# Designing a minibinder against a bacterial Gfo/Idh/MocA family oxidoreductase

Target sequence: MTLRWGIIGCGDVAERKGGPAIWGVKGSELVAVMRRDATKAEDFARRHGARRWYTKAEELLADPEVNAVYVATPPYLHHHYTVKAAEAGKHVMCEKPMAMNVQQCREMITACKEKGVFFRK

Starting binder: SDSEEDIVPEMFVSGGYIYLVRLNYVSGRVRVEVAGDPDLTRFMARARIRLTDEELRDILGIEFDYDKAEAAIEARIDRVRAEWEAAQ

This is the structural model for those sequences.
């Protein structure tokens, strides 16, 4: 299957670290990006060829073309967005550090396992 | 058929591919889907990738060691990919 990525938190980390694994790898493409700042989300989408941009993660998670989500927000949001993405049936790639504590990490892994979605730490 | 206990769905990147991987903790079998590449996916399946009982014991310790699991799986995937590339 081809991976069709949405980025939650499309900032400098996404552009310099996780982004190359998305748009530089076979069988993988960037389709949507999200950032609270609409101007920055639109600019990121234009520079990297995403088809859509959003200002709310819920909108990106509802996008039927998105089947995988890269969570590149500040770490305190990793657990929340990973669990939400798994609940929406999306595969998950989450930036380091994975979460704020061991309990959150276990919950993220369990959510992905229970939904049958793949998870990359 | 294999036990379905403790299958770990993992994703990682190597050699210009994304791999969607399931490790069976009981048998040590590794099932691999290569994103967007059905031919390499089939070649991976034919290789019947399996971790040894010793590797499984080391990985499963007191708690599952995701770093050791990833390293062992990646090493096997990289070797099988190299064999496939050499045969092209």
């Amino acid at each position: 299957m081809t991976l069709r990525w949405g980025i939650i938190g499309c900032g400098d980390v996404a552009e310099r670290k996780g982004g190359p694994a998305i748009w530089g790898v076979k069988g993988s493409e960037l389709v949507a990006v999200m950032r609270r700042d609409a101007t920055k989300a639109e600019d990121f989408a234009r520079r990297h060829g995403a088809r859509r941009w959003y200002t709310k993660a819920e909108e990106l998670l509802a996008d039927p073309e998105v089947n995988a989500v890269y969570v590149a927000t500040p770490p305190y949001l990793h657990h929340h967005y990973t669990v939400k993405a798994a609940e929406a049936g999306k595969h998950v790639m989450c930036e380091k550090p994975m979460a704020m504590n061991v309990q959150q990490c276990r919950e993220m892994i369990t959510a992905c396992k229970e939904k049958g979605v793949f998870f990359r730490k | 058929s294999d036990s379905e206990e403790d299958i770990v769905p993992e994703m990682f990147v190597s050699g210009g591919y994304i791999y969607l991987v399931r490790l069976n903790y009981v048998s040590g079998r590794v099932r691999v889907e290569v994103a967007g590449d059905p031919d390499l996916t089939r070649f991976m399946a034919r290789a019947r990738i399996r971790l040894t009982d010793e590797e499984l014991r080391d990985i499963l310790g007191i708690e599952f060691d995701y770093d050791k699991a990833e390293a062992a799986i990646e090493a096997r995937i990289d070797r099988v990919r190299a064999e496939w590339e050499a045969a092209q």

All structures here are computed, and every effect on binding is a prediction rather than a measurement.

## Trial 1: E to D at position 10, A to F at position 35, E to S at position 63

Q: Binder E10, in the first strand, grazes target F118 and F119. In the binder's loops, A35 rests on target L3 and E63 brushes target R106. What do these three mutations do?

A: Computed binding goes down sharply, and the model cannot place the binder reliably. The ring at 35 may crowd L3, though any of the mutations could be responsible.

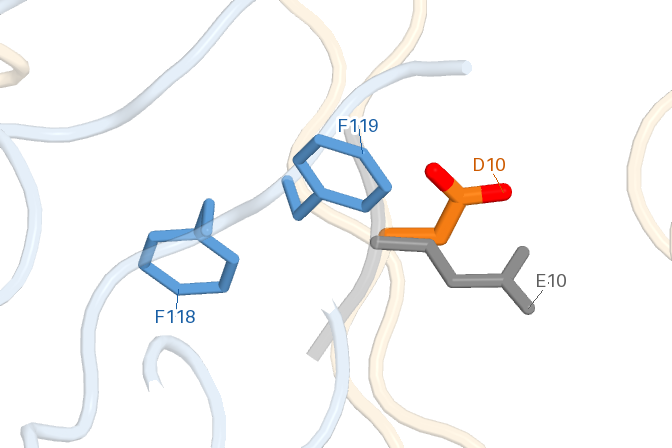
E to D at position 10, overlaid on the earlier pose near target F118 and F119, with the old side chain gray, the new one orange and target residues blue. Here and below, any dashes link polar atoms that lie close in one sampled model; some don't hold up in repeat predictions, and the text doesn't count them.

## Trial 2: G to Y at position 16, A to S at position 35

Q: Binder G16, in a loop, makes a backbone hydrogen bond with target K26, while A35 meets target L3. How do tyrosine and serine compare?

A: The variant ranks far lower, with no dependable pose. Glycine allows backbone angles that tyrosine resists, so the loop may be strained.

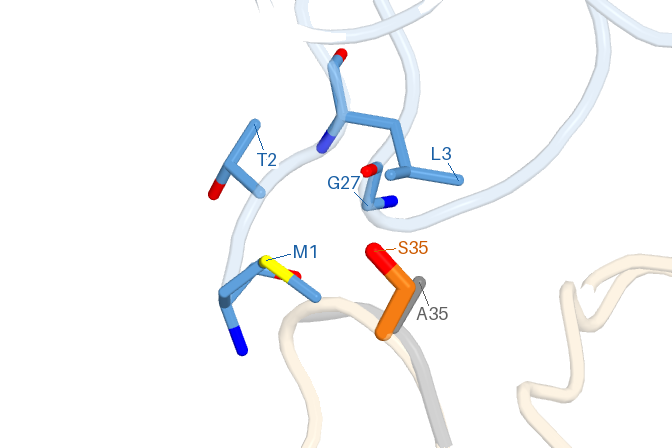
A to S at position 35, overlaid on the earlier pose near target M1, T2, L3 and G27.

## Trial 3: P to K at position 9, M to Q at position 11, V to F at position 21

Q: In the binder's strands, P9 touches target K113 and F118, and V21 grazes F118. Binder M11 lies against target W5, F118 and R120, its backbone hydrogen-bonded to F119. What follows from replacing all three?

A: The binder is much less likely to bind, by the model, and its placement is uncertain. Polar glutamine may be a poor substitute for methionine among aromatic rings.

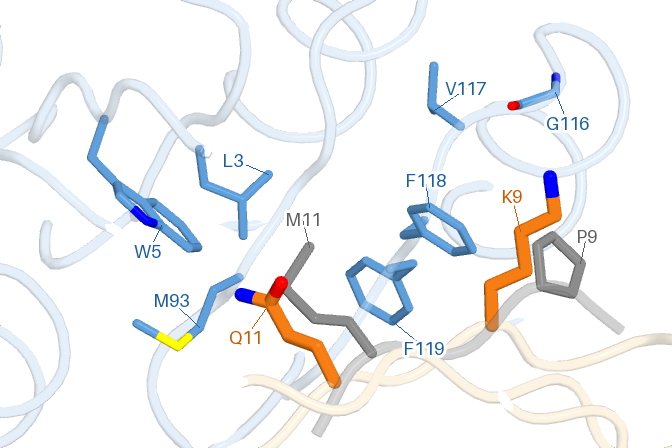
M to Q at position 11 and P to K at position 9, with target residues including W5, F118 and F119.

## Trial 4: M to E at position 11, Y to E at position 17, L to I at position 20

Q: Binder M11 sits by target W5, F118 and R120. On the binder's second strand, Y17 contacts target K26, and L20 contacts L3 and F118. How do two acids and an isomer fare?

A: The calculation strongly disfavors them and settles on no pose. Although basic residues are nearby, burying a charge against W5 and F118 could be costly.

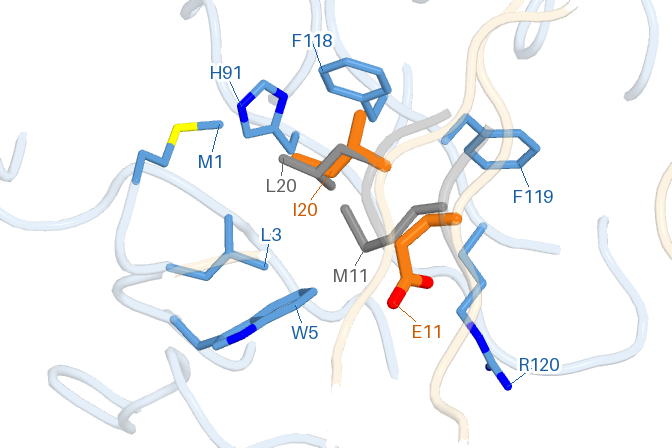
M to E at position 11 and L to I at position 20, overlaid on the earlier pose near target L3, W5, F118 and R120.

## Trial 5: P to Y at position 9, A to Q at position 35, G to L at position 36

Q: Binder P9 meets target K113 and F118, A35 meets target L3, and G36 bonds backbone to backbone with target M1. What does extra bulk do?

A: It is expected to hurt badly, leaving no trustworthy pose. Losing glycine may distort the loop that holds M1.

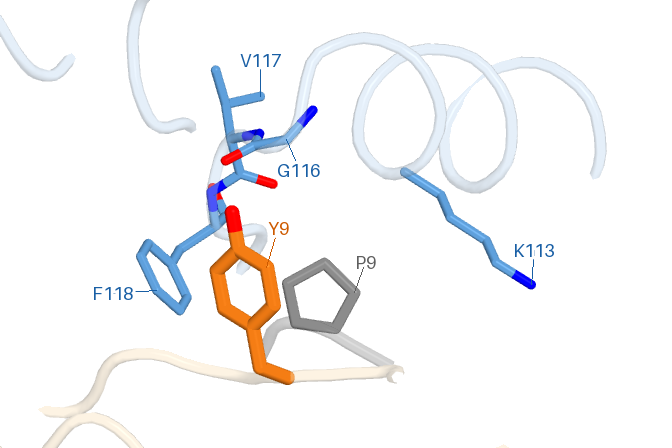
P to Y at position 9, overlaid on the earlier pose near target K113, G116, V117 and F118.

## Trial 6: D to E at position 6, F to G at position 12, E to A at position 63

Q: Binder D6, in a loop, and F12, in the first strand, have no lasting target contact, and E63 only skims target R106. Do these positions matter?

A: The variant ranks lower, and its docking is unclear. Contacts explain little here, but glycine could loosen the strand beside binder M11.

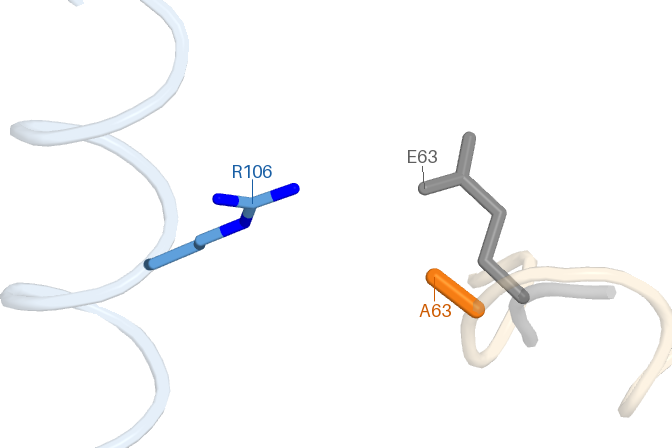
E to A at position 63, with target R106.

## Trial 7: F to R at position 12, V to A at position 21

Q: Binder F12 makes no consistent contact, and V21 just reaches target F118. What happens when both strand residues become less hydrophobic?

A: Computed binding falls steeply, without a reliable pose. Perhaps these side chains support the binder's own fold.

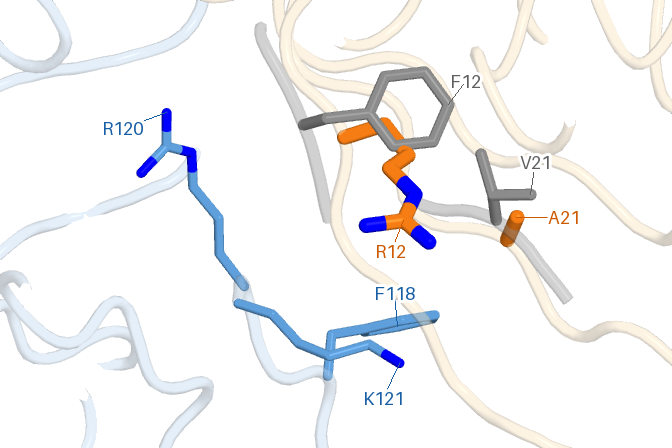
F to R at position 12 and V to A at position 21, with target F118, R120 and K121.

## Trial 8: I to L at position 18, V to A at position 21, A to R at position 35

Q: Binder I18, on the second strand, nestles against target L3 and V25. Binder V21 skims target F118, and A35 touches L3. How does this combination rank?

A: Far lower, with the binder's position unresolved. Leucine favors strands less than isoleucine does, and arginine may suit L3 poorly, but their effects cannot be separated.

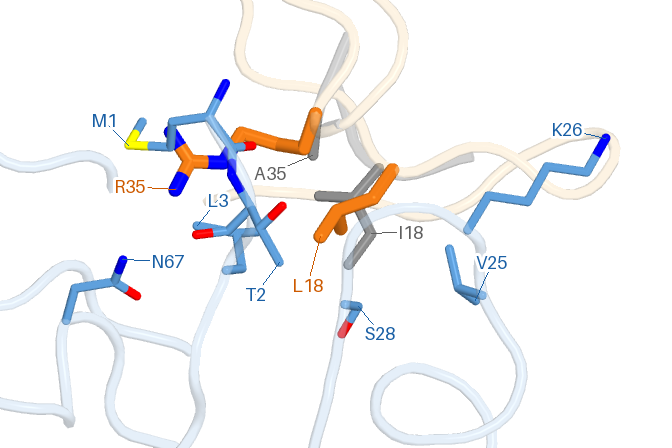
I to L at position 18 and A to R at position 35, overlaid on the earlier pose near target L3, V25 and K26.

## Trial 9: E to V at position 33, G to A at position 36

Q: Binder E33, on the third strand, and G36 both hydrogen-bond to the backbone of target M1. What do nonpolar replacements do?

A: They are heavily disfavored by the calculation, which finds no convincing pose. Valine's side chain cannot hydrogen-bond, and alanine may restrict the loop.

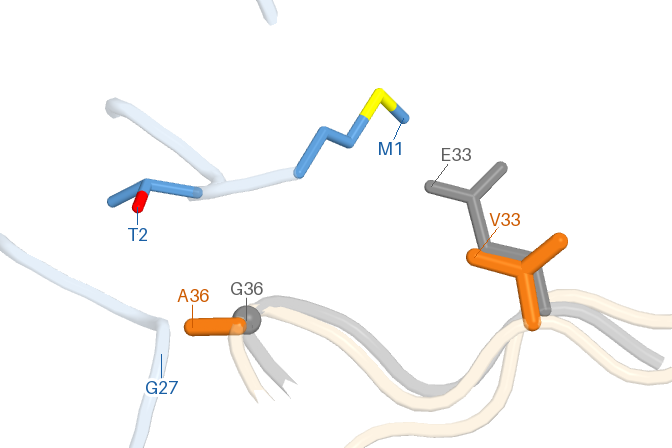
G to A at position 36 and E to V at position 33, with target M1, T2 and G27.

## Trial 10: D to E at position 6, L to V at position 20

Q: Binder D6 has no regular partner, while L20 leans on target L3 and F118. What comes of lengthening one and shortening the other?

A: The variant is far less likely to bind, by the model, and has no clear placement. Valine may lack the shape to fill leucine's space.

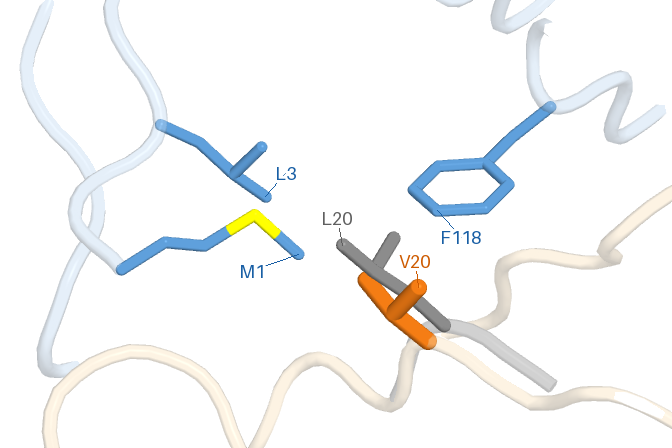
L to V at position 20, with target M1, L3 and F118.

## Trial 11: V to F at position 8, E to M at position 10

Q: In the binder's first strand, V8 has no persistent contact, and E10 grazes target F118 and F119. What do larger hydrophobic groups do here?

A: Computed binding goes up sharply, and this becomes the best design so far. Binder F8 now lies against target K113, while M10 still only brushes F118 and F119. Elsewhere, binder E5 gains a backbone hydrogen bond to K113, and binder D37 forms a salt bridge with target K26. The ring may cover the lysine's hydrocarbon stem, and removing a charge near the phenylalanines may also contribute.

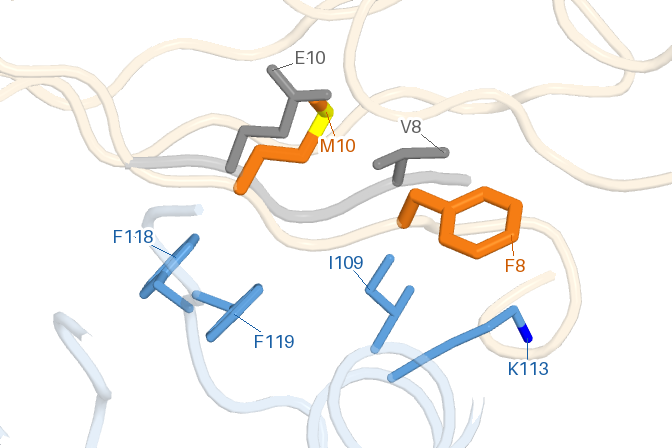
E to M at position 10 and V to F at position 8, with target I109, K113, F118 and F119.

## Trial 12: L to I at position 20, E to I at position 63

Q: With F8 and M10 carried forward, binder L20 touches target M1, L3 and F118, and E63 forms a salt bridge with target R106. How does isoleucine serve at both?

A: The pair is expected to hurt greatly, and the pose becomes uncertain. Isoleucine cannot keep the salt bridge, and its branching may fit position 20 poorly.

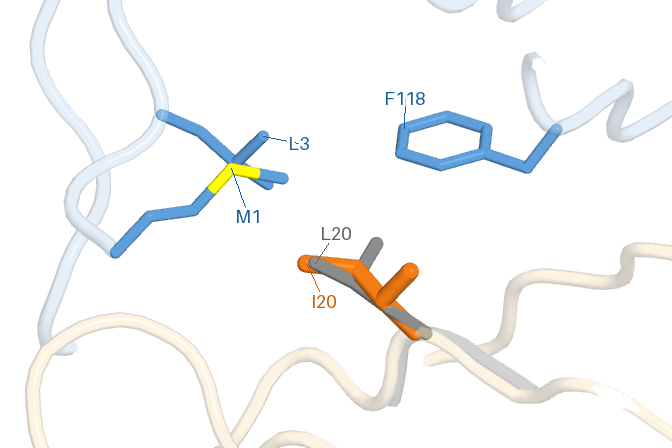
L to I at position 20, with target M1, L3 and F118.

## Trial 13: I to W at position 7, I to L at position 18, Y to M at position 66

Q: Binder I7, in the first strand, skims target K113, and I18 contacts target L3 and V25. Helical binder Y66 touches target I109, F119 and K121, hydrogen-bonding to the backbones of the last two. What do these swaps do?

A: The variant ranks far below the best design so far. Binder W7 and L18 keep the old contacts, but M66 loses I109 and the hydrogen bonds. Binder M11 gains target H91, V92 and M93, while binder P9, V13 and E63 lose contact with target G116, R120 and R106, respectively. The missing tyrosine hydroxyl is a plausible cause.

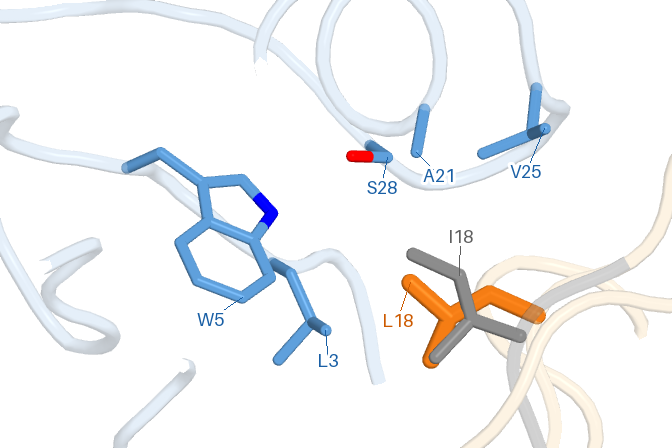
I to L at position 18, with target L3, W5, A21, V25 and S28.

## Trial 14: M to V at position 11, I to E at position 18

Q: Binder M11 reaches target W5, F118 and R120, and I18 covers target L3 and V25. What about a shorter side chain and an acid?

A: Computed binding drops a long way, with no credible pose. Valine probably lacks methionine's reach, and glutamate puts charge on an oily patch.

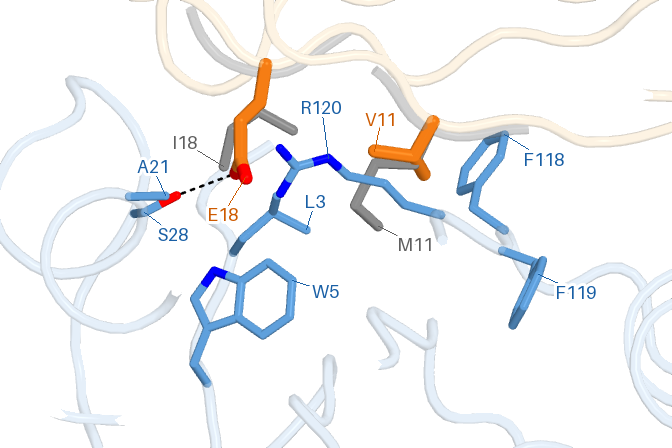
M to V at position 11 and I to E at position 18, with target residues including L3, W5 and F118.

## Trial 15: P to R at position 9, Y to I at position 25, A to V at position 35

Q: Binder P9 now touches target K113, G116, V117 and F118. In the binder's loops, Y25 grazes K113, and A35 meets target L3 and G27. How does this trio fare?

A: The calculation favors it, and all three mutations join the best design so far. Binder R9 gives up K113 but adds a backbone hydrogen bond with target F119. Binder V35 keeps alanine's partners, and I25 has no stable contact. Binder E4 and I7 gain backbone hydrogen bonds to K113, while binder L20, G36 and D37 lose contacts with target L3, M1 and K26, respectively.

Unlike proline, arginine has a backbone NH, which may extend the strand pairing. Yet lysine and tyrosine have one too, and both appear here in lower-ranked variants with other mutations, so the credit remains uncertain.

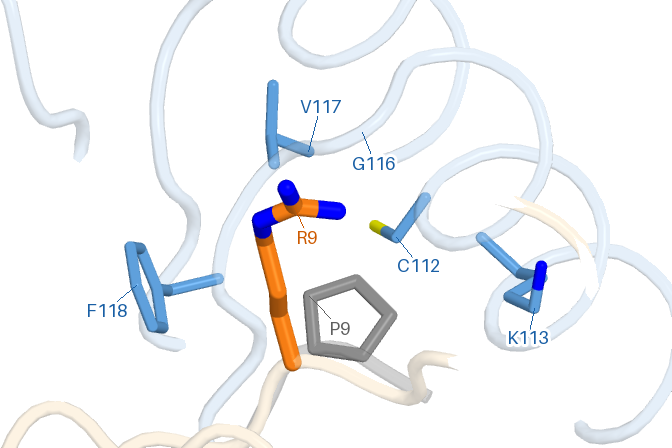
P to R at position 9, with target C112, K113, G116, V117 and F118.

## Trial 16: E to D at position 5, L to F at position 20, D to Q at position 67

Q: Binder E5, in a loop, has a backbone hydrogen bond to target K113, and L20 contacts target M1 and F118. Helical binder D67 forms a salt bridge with target K121. What do these mutations bring?

A: The variant is much less likely to bind, by the model. Binder D5 keeps its bond and F20 adds target L3 and H91, but Q67 loses the salt bridge. Hydrogen bonds also vanish from binder R9 to target F119, E33 to target M1, and Y66 to target K121. The ring may wedge the partners apart, or the lost charge may loosen the helix's hold.

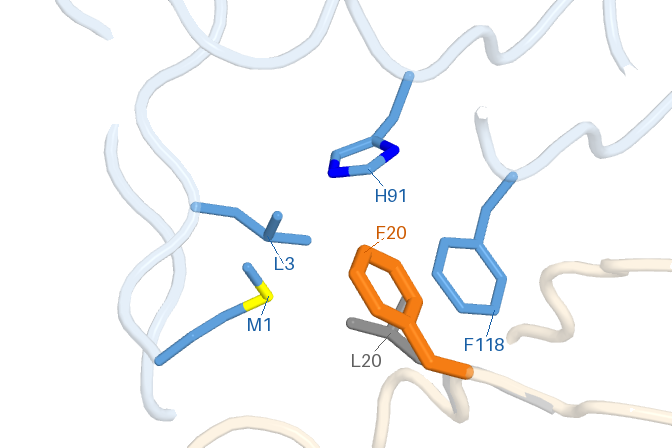
L to F at position 20, with target M1, L3, H91 and F118.

## The final design

The best design overall comes from trial 15 and carries F8, R9, M10, I25 and V35. It ranks far higher than the start, with a confidently predicted interface.

Final sequence: SDSEEDIFRMMFVSGGYIYLVRLNIVSGRVRVEVVGDPDLTRFMARARIRLTDEELRDILGIEFDYDKAEAAIEARIDRVRAEWEAAQ

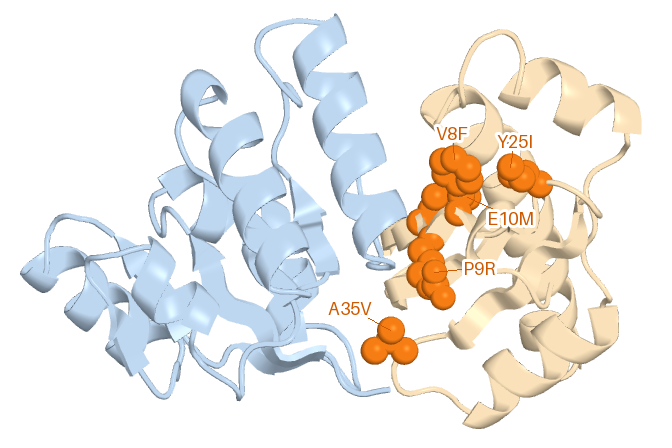
The final complex, with the target pale blue, the binder pale orange and side chains that differ from the start as orange spheres.

## What this target wants

The predictions favor a binder strand whose backbone pairs with target F119 through positions 9 and 11. Around it, they favor hydrophobic side chains: a long, flexible M11 against target W5, F118 and R120, V13 against R120, I18 against L3 and V25, L20 against M1 and F118, and a compact V35 beside L3 and G27. Target K113 takes an aromatic ring from binder position 8 and backbone hydrogen bonds from positions 4, 5 and 7.

Polar contacts complete the modeled interface. Binder E33 bonds to the backbone of target M1, and Y66 to those of F119 and K121, while the acids at 63 and 67 pair with target R106 and K121.

The calculations suggest avoiding polar or shortened side chains at 11, replacements for I18, L20 or the glycines at 16 and 36, and removal of those polar anchors. Because every trial combines mutations, each single-position preference remains an inference.